This site on the DUF2513 domain-containing protein from Gemella posed a problem of polar chemistry. Its helices and loop residues presented acids, arginines and asparagines with little hydrophobic surface between them, so a binder had to pay for displacing water from groups that were already well solvated.

Target sequence: MKLNFDLIRELLLECESKSNDSKLSQSEIDVFIRNNDYSLEEVAYHIQRLLEAGFVKGKVEILNGLIVIYRISCITWDGHHFLDTIRSEKVWDTAKKVSKELGIRSLSAFFQIATTTASQMITNYL

Starting nanobody (VHH): DVQLQASGGGSVQAGGSLRLSCVASQNISSTNNLGWYRQVPGSQRERVALIKNGKLFYAGSVEGRFTISRDNAKNSIYLQMNNLKPEDSAVYYCRAIFSRIYWGQGTQVTVSS

The predicted pose of the binder on its target:
Amino acid sequence: MKLNFDLIRELLLECESKSNDSKLSQSEIDVFIRNNDYSLEEVAYHIQRLLEAGFVKGKVEILNGLIVIYRISCITWDGHHFLDTIRSEKVWDTAKKVSKELGIRSLSAFFQIATTTASQMITNYL
Amino acid sequence: DVQLQASGGGSVQAGGSLRLSCVASQNISSTNNLGWYRQVPGSQRERVALIKNGKLFYAGSVEGRFTISRDNAKNSIYLQMNNLKPEDSAVYYCRAIFSRIYWGQGTQVTVSS
């Protein structure tokens, strides 16, 4: 399954919208899946990528091919920094376009592209 | 902060039509994620219609009857609701994703048989 950066951003924004320290319980993730037209398989895959990148704390557990545990307990410091970098639609759209053209498949590499894009826009603004 | 003002709700007989409007305080051309959701008391808010990256998504229960649209010049999001049924009765909320997720205050739709 390929990384969907829109789903990554949407998950982080959903966490941020919560009043309980950016937590998404299993039931809240089920609501997110239904309300944003995703599958549990897609969402669990992307939570695993967020965990590996160190952008969230939480758990995904798969037993005999069945997803049995999935939650986000918080956004980390690095996750907040990533979200703030990609919050601008201009930075976001540019980073997605460049990442697609370069075949980028990791959040860490995508974050580096987004950071460069944001820095270039600041330089041009000044 | 973005303000979303929903309007256009009301009471209508089954088979009737309503058009919901949602006016944003910020230029909506800057977002690729706009939607309408509905909630009945005691239930969770559910997706009705969504514009995401230029693609349209509908709940199965409303497909063919409801149409979501946007008018960037008027900073407005619309939901055209045709052939209304009593089970469509709910509070309807618009949502937009800019730098954050923003919700409108809701507008009541009541469909009588």

All structures and outcomes here were computed, and none was measured. Residues are numbered sequentially along each chain, without an antibody numbering scheme.

The starting design was the first lead. Its framework residues Y37, R45 and R47 held target N35, and R47 also paired with target D37. CDR2 met target N36, D37 and Y38, while CDR3 reached target R9, L13, E16, N36 and R87.

## Trial 1: F57→W

With F57→W applied, binding was presumably reduced. In CDR2, F57 had rested against target D37, whereas the tryptophan only grazed it. New contacts formed elsewhere, but binder R47 lost its hold on target N35 and binder K52 its bond to the target N36 backbone. The larger ring may have shifted the whole fit.

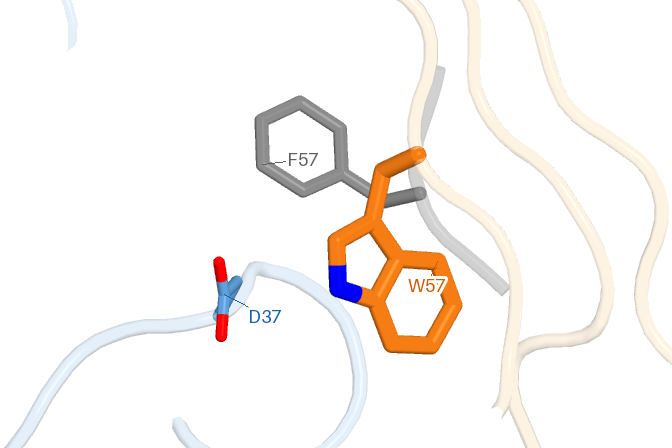
F57→W near target D37, with the old side chain gray, the new one orange and target residues blue. Each close-up shows one of several predicted models, with close polar atoms joined by dashes; a bond that most other predictions lack is treated as absent in the text.

## Trial 2: I97→N

According to the prediction, I97→N made the binder worse at holding the target. This CDR3 isoleucine had only brushed target L13, and asparagine made no lasting contact. Binder R95 gained a salt bridge to target E14, but hydrogen bonds to target R34, N35 and N36 disappeared. I97 perhaps helped position the loop.

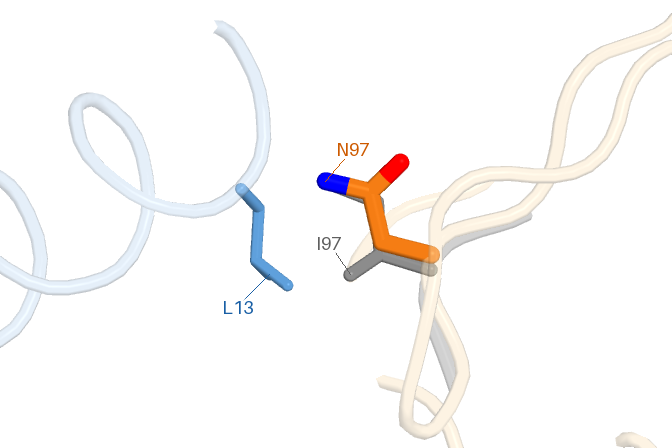
I97→N near target L13.

## Trial 3: F98→L, R100→K, I101→D

These three CDR3 mutations together were computed to be strongly unfavorable. The model could not place the variant reliably. Previously, the F98 backbone had bonded to target R9, R100 had paired with target E16, and I101 had covered target L13. An aspartate beside that leucine was a plausible liability, though it was not tested alone.

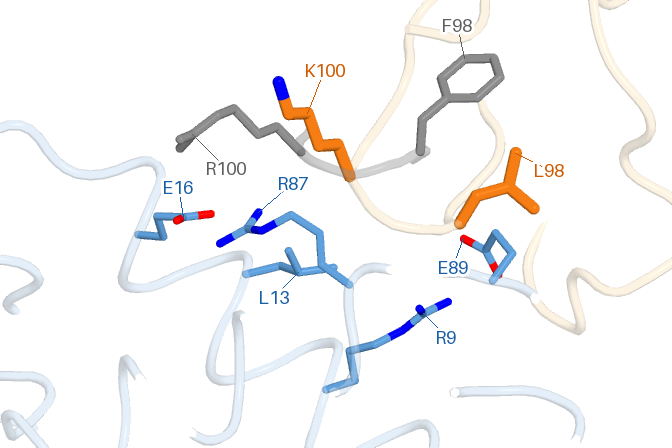
F98→L and R100→K with target R9, L13, E16, R87 and E89.

## Trial 4: R100→Y

R100→Y was tried, and binding rose, per the model. The arginine's salt bridge to target E16 had come with a nearby like charge, target R87. Tyrosine lay against both residues, and a neutral ring probably suited this mixed-charge patch by covering it without repulsion. Although binder Q44 lost its bond to target R34, the variant became the current lead.

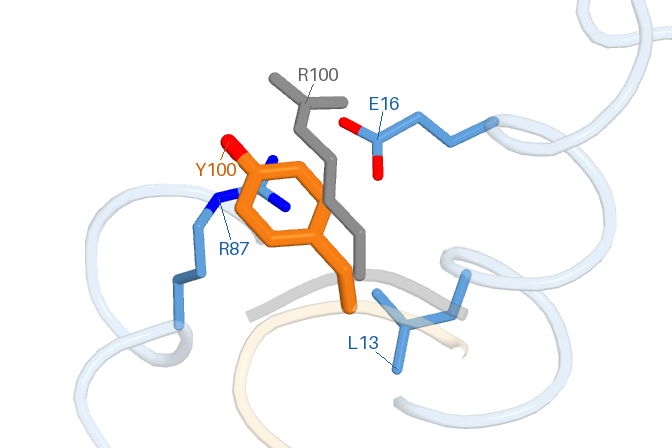
R100→Y with target L13, E16 and R87.

## Trial 5: K52→V

K52→V seemed to diminish predicted affinity sharply. In the current lead, this CDR2 lysine hydrogen-bonded to the backbone of target N36 and D37 and leaned on target Y38. With valine, no dependable complex emerged. A short, branched hydrocarbon could not donate those bonds and probably could not reach as far.

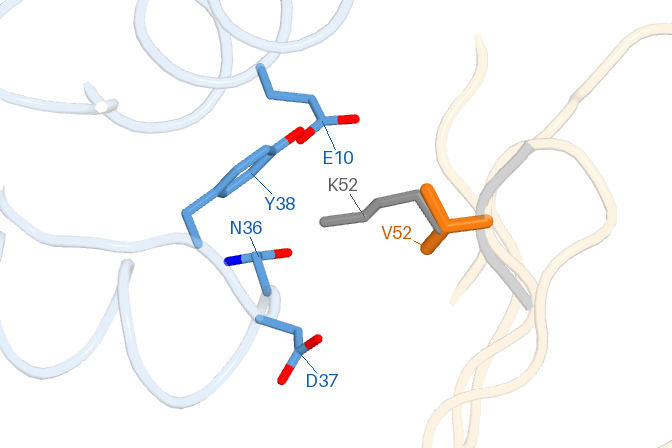
K52→V laid onto the earlier pose, with target E10, N36, D37 and Y38.

## Trial 6: I101→L

I101→L was evaluated, and the result was a looser predicted binder than the current lead. Isoleucine had packed against target L13, while leucine only skimmed L13 and E14. A new bond from binder K52 to target Y38 did not compensate. Since the two side chains are isomers, shape was the likely difference.

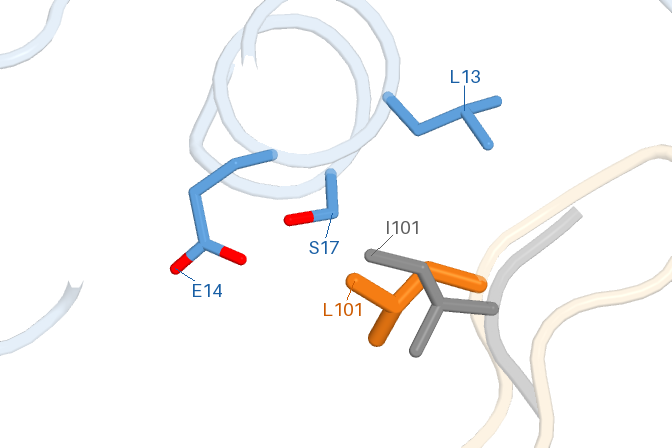
I101→L with target L13, E14 and S17.

## Trial 7: F57→Y

With F57→Y applied, binding was presumably maintained. Tyrosine sat against target D37 as phenylalanine had, and its hydroxyl added no hydrogen bond. The position apparently accepted either six-membered ring more readily than tryptophan. The current lead kept F57.

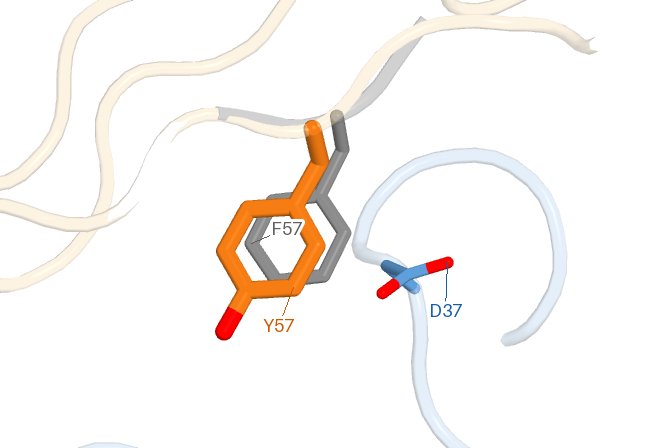
F57→Y beside target D37.

## Trial 8: L50→F, F57→L, Y100→R

According to the prediction, this combination weakened the binder's hold. In CDR2, F50 and L57 preserved the packing on target N36 and D37, respectively, and binder K52 gained links to target E10 and Y38. R100 restored both the salt bridge to target E16 and the like-charge encounter with target R87. Trial 4 made that reversal a likely contributor, though the other mutations could have mattered too.

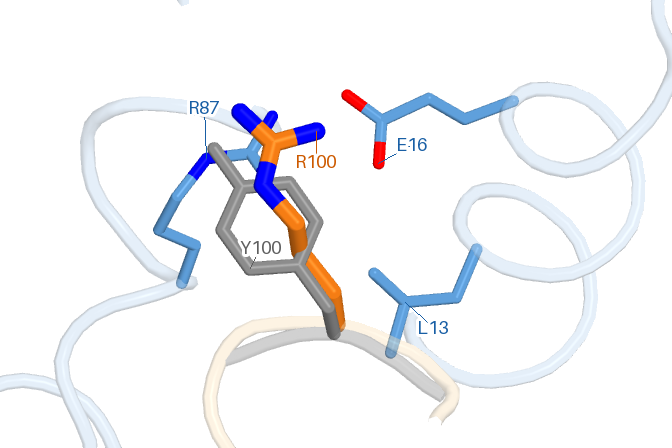
Y100→R with target L13, E16 and R87.

## Trial 9: I97→P

I97→P was computed to be highly unfavorable. The isoleucine had made only glancing contact with target E10, L13 and E89, yet the proline variant had no trustworthy binding mode. Proline restricts the backbone and lacks an amide hydrogen, so it may have distorted CDR3. As in trial 2, the position mattered more than its contacts suggested.

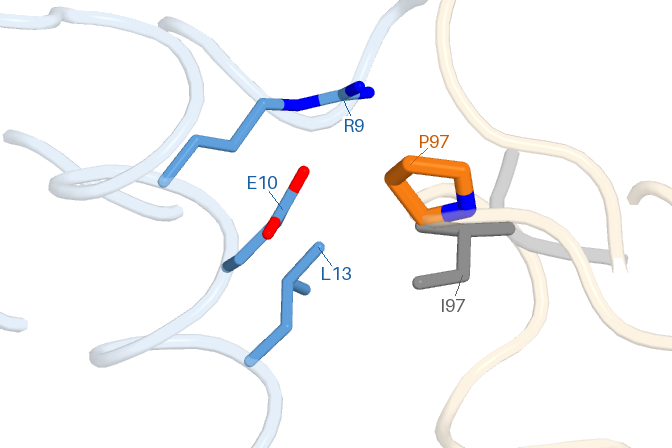
I97→P with target R9, E10 and L13.

## Trial 10: Y100→T

Y100→T was tried, and modelled binding dropped. Where tyrosine had covered target E16 and R87, threonine made only fleeting contact with them and with L13. Binder K52 gained a bond to target Y38. Neutrality alone was apparently insufficient at position 100, where the ring's breadth also seemed to count.

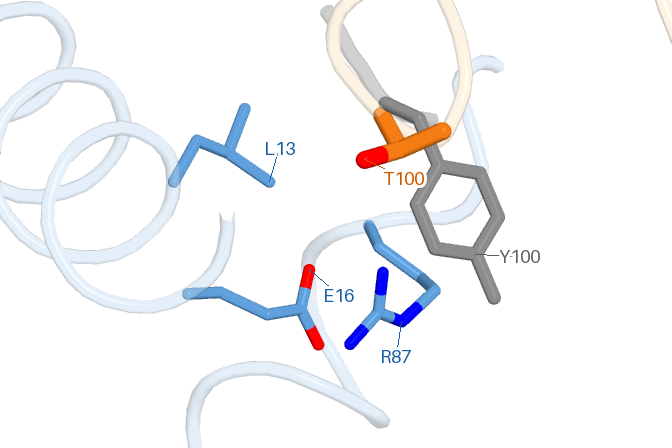
Y100→T with target L13, E16 and R87.

## Trial 11: S30→P, Y100→N, I101→L

Together, these mutations seemed to diminish predicted affinity greatly. In CDR1, P30 lost the serine's faint contact with target E89. N100 exchanged ring packing for a hydrogen bond to target R87, while L101 still packed on target L13. Losing the ring fitted trial 10, but the damage could not be assigned to one mutation.

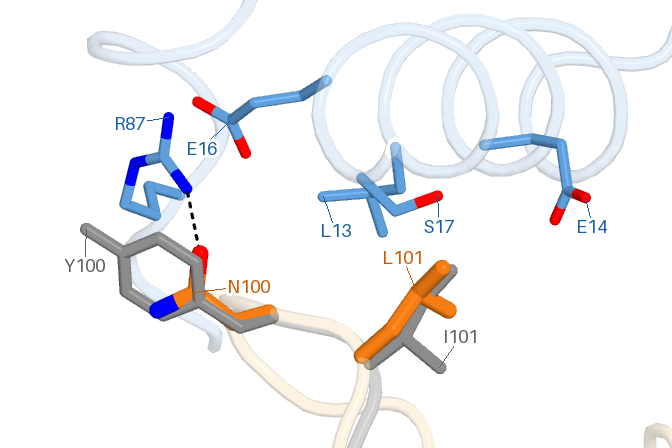
Y100→N and I101→L with target L13, E14, E16, S17 and R87.

## Trial 12: K52→I, N53→Y, F98→Q

This triple mutant was evaluated as a far looser predicted binder than the current lead. Its position on the target was unresolved. The original residues had supplied K52's backbone bonds to target N36 and D37, N53's bond to target D6, and F98's contacts with target R9 and E89. Isoleucine at 52 echoed the valine of trial 5, although it was not isolated here.

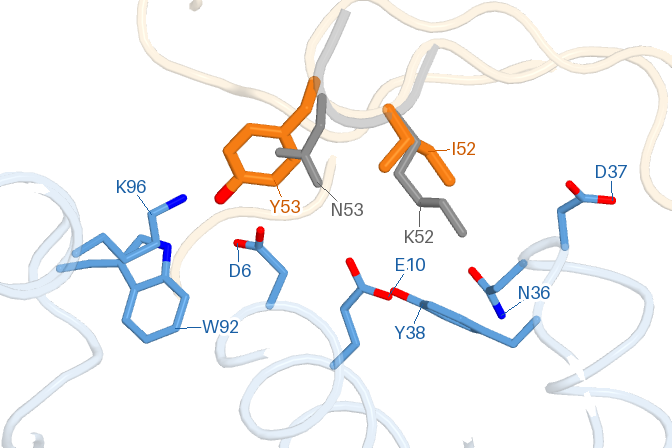
K52→I and N53→Y laid onto the earlier pose, with target residues including D6, N36, D37 and Y38.

## Trial 13: N32→S

With N32→S applied, binding was presumably about the same. The CDR1 asparagine had just brushed target K96, and serine had no regular partner. Neither small polar residue appeared to contribute much, and the current lead kept N32.

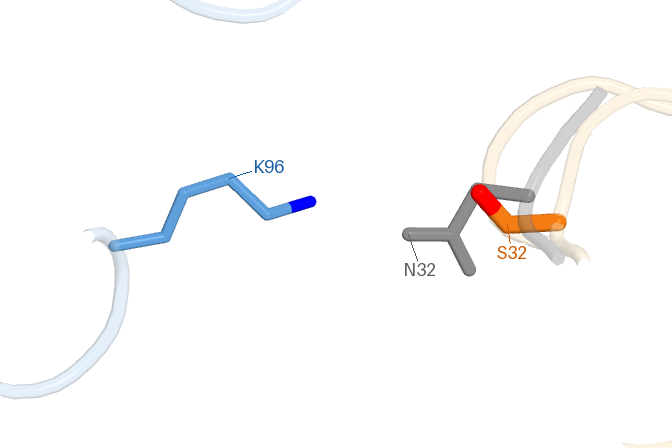
N32→S near target K96.

## Trial 14: F98→R

According to the prediction, F98→R made the binder better at holding the target, and it entered the current lead. Arginine retained the backbone bond to target R9 and the packing on target E89, while neighboring binder I97 settled against target E10. A positive charge may have suited these acidic surroundings, but no new salt bridge appeared, so the contacts explained the gain only partly.

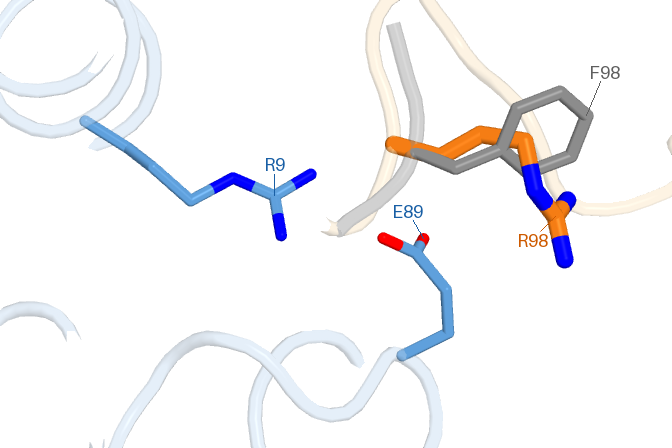
F98→R with target R9 and E89.

## Trial 15: N32→Y, K52→R, Y58→P

This set of mutations was computed to be favorable, and all three were carried forward. Unlike the asparagine, Y32 packed against target D6 and E10 and hydrogen-bonded to E10. R52 kept the bond to the target N36 backbone and the packing on target Y38, but lost the bond to D37. Position 58 in CDR2 made no sustained contact before or after, and binder R47 gained packing on target D37. Y32 was the most visible addition, but its share of the gain was not isolated.

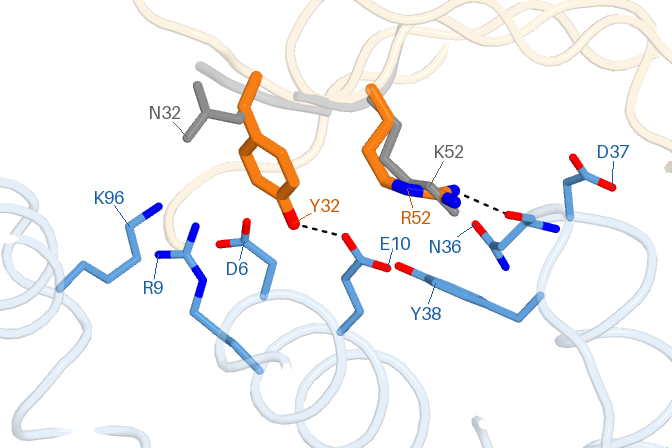
K52→R and N32→Y with target residues including D6, E10, N36, D37 and Y38.

## Trial 16: R52→Y

R52→Y was tried, and binding fell steeply, per the model. Arginine had bonded to the target N36 backbone while lying against target Y38, and the tyrosine variant could not be placed with confidence. Taken with valine, this suggested that the position needed a long, flexible, positively charged donor, which bulk and a hydroxyl could not replace.

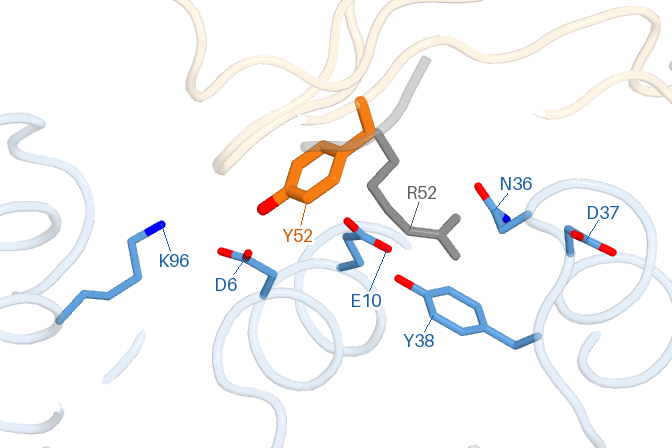
R52→Y laid onto the earlier pose, with target residues including E10, N36, D37 and Y38.

## Trial 17: Y32→N, Y100→K, I101→P

These mutations seemed to diminish predicted affinity severely. N32 gave up the tyrosine's grip on target D6 and E10, K100 lost the packing on target R87, and P101 only grazed target L13. Binder R45 and R47 lost their backbone bonds to target N35, and binder I97 its packing on target E10. New bonds to target N36 and D37 did not offset this widespread loosening.

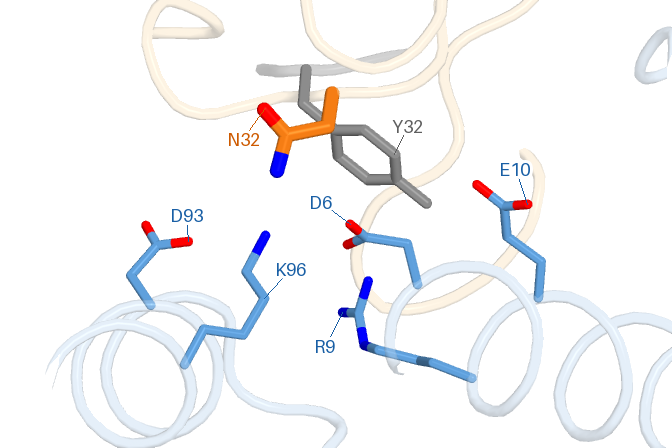
Y32→N with target D6, R9, E10, D93 and K96.

## Trial 18: Y32→F, R52→N, R95→E

This combination was evaluated as a much looser predicted binder than the current lead. No credible arrangement with the target was found. F32 lacked the hydroxyl suited to bonding with target E10, while R52 and CDR3's R95 had both bonded to target N36. Removing two positive charges and adding a negative one probably suited this acid-rich surface poorly.

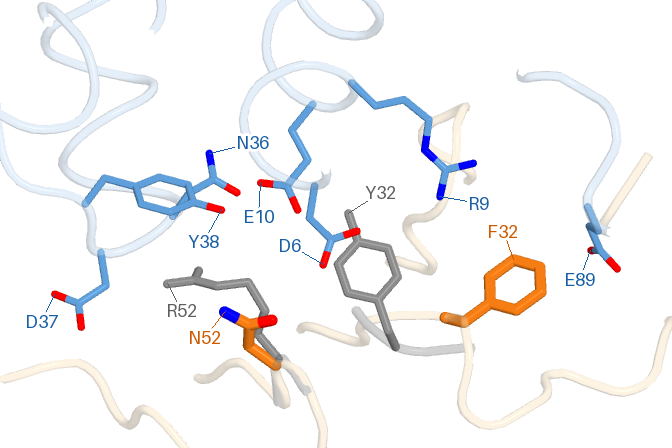
R52→N and Y32→F laid onto the earlier pose, with target residues including D6, E10, N36 and Y38.

## Trial 19: R52→E, R95→K, I101→F

With these mutations applied, binding was presumably much reduced. The model again settled on no reliable complex. R52 and R95 had bonded to target N36, and I101 had covered target L13. Glutamate at 52 could not donate to a backbone carbonyl and risked repulsion from target E10 and D37, though the effects of K95 and F101 were inseparable from it.

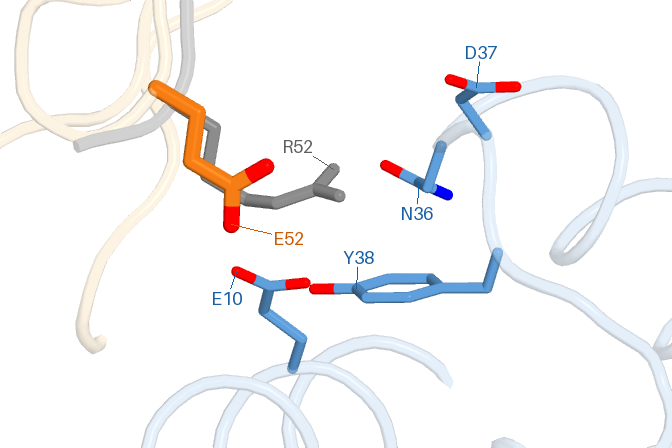
R52→E laid onto the earlier pose, with target E10, N36, D37 and Y38.

## What this target wants

The best design came from trial 15 and carried N32→Y, K52→R, Y58→P, F98→R and R100→Y. Its predicted binding was far better than the start's, with a confidently modelled interface.

Final sequence: DVQLQASGGGSVQAGGSLRLSCVASQNISSTYNLGWYRQVPGSQRERVALIRNGKLFPAGSVEGRFTISRDNAKNSIYLQMNNLKPEDSAVYYCRAIRSYIYWGQGTQVTVSS

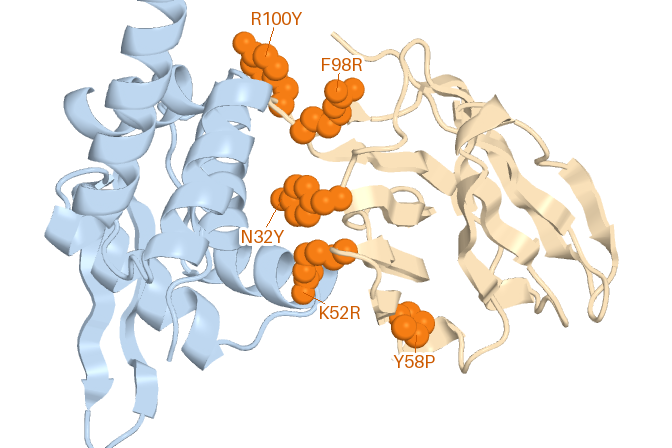
The final complex, with the target pale blue, the binder pale orange and the side chains that differ from the start as orange spheres.

The predictions favored lysine or arginine at binder position 52, reaching the target N36 backbone and Y38. They favored tyrosine at 100 against target R87, arginine at 98 near target E89, and isoleucine at 97 and 101 against target E10 and L13. Phenylalanine or tyrosine served at 57 beside target D37. Tyrosine at 32 engaged target D6 and E10, though its benefit was seen only in combination.

Binder Y37, R45 and R47 held target N35 in the final model, and R95 bonded to target N36. The framework residues were never varied, and R95 was never varied alone.

The predictions argued against removing the positive donor at 52, putting a small or positively charged residue at 100, using tryptophan at 57 or leucine at 101, and placing asparagine or proline at 97. On this polar surface, they favored close packing and well-placed hydrogen bonds, and a salt bridge did not pay when a like charge sat beside it.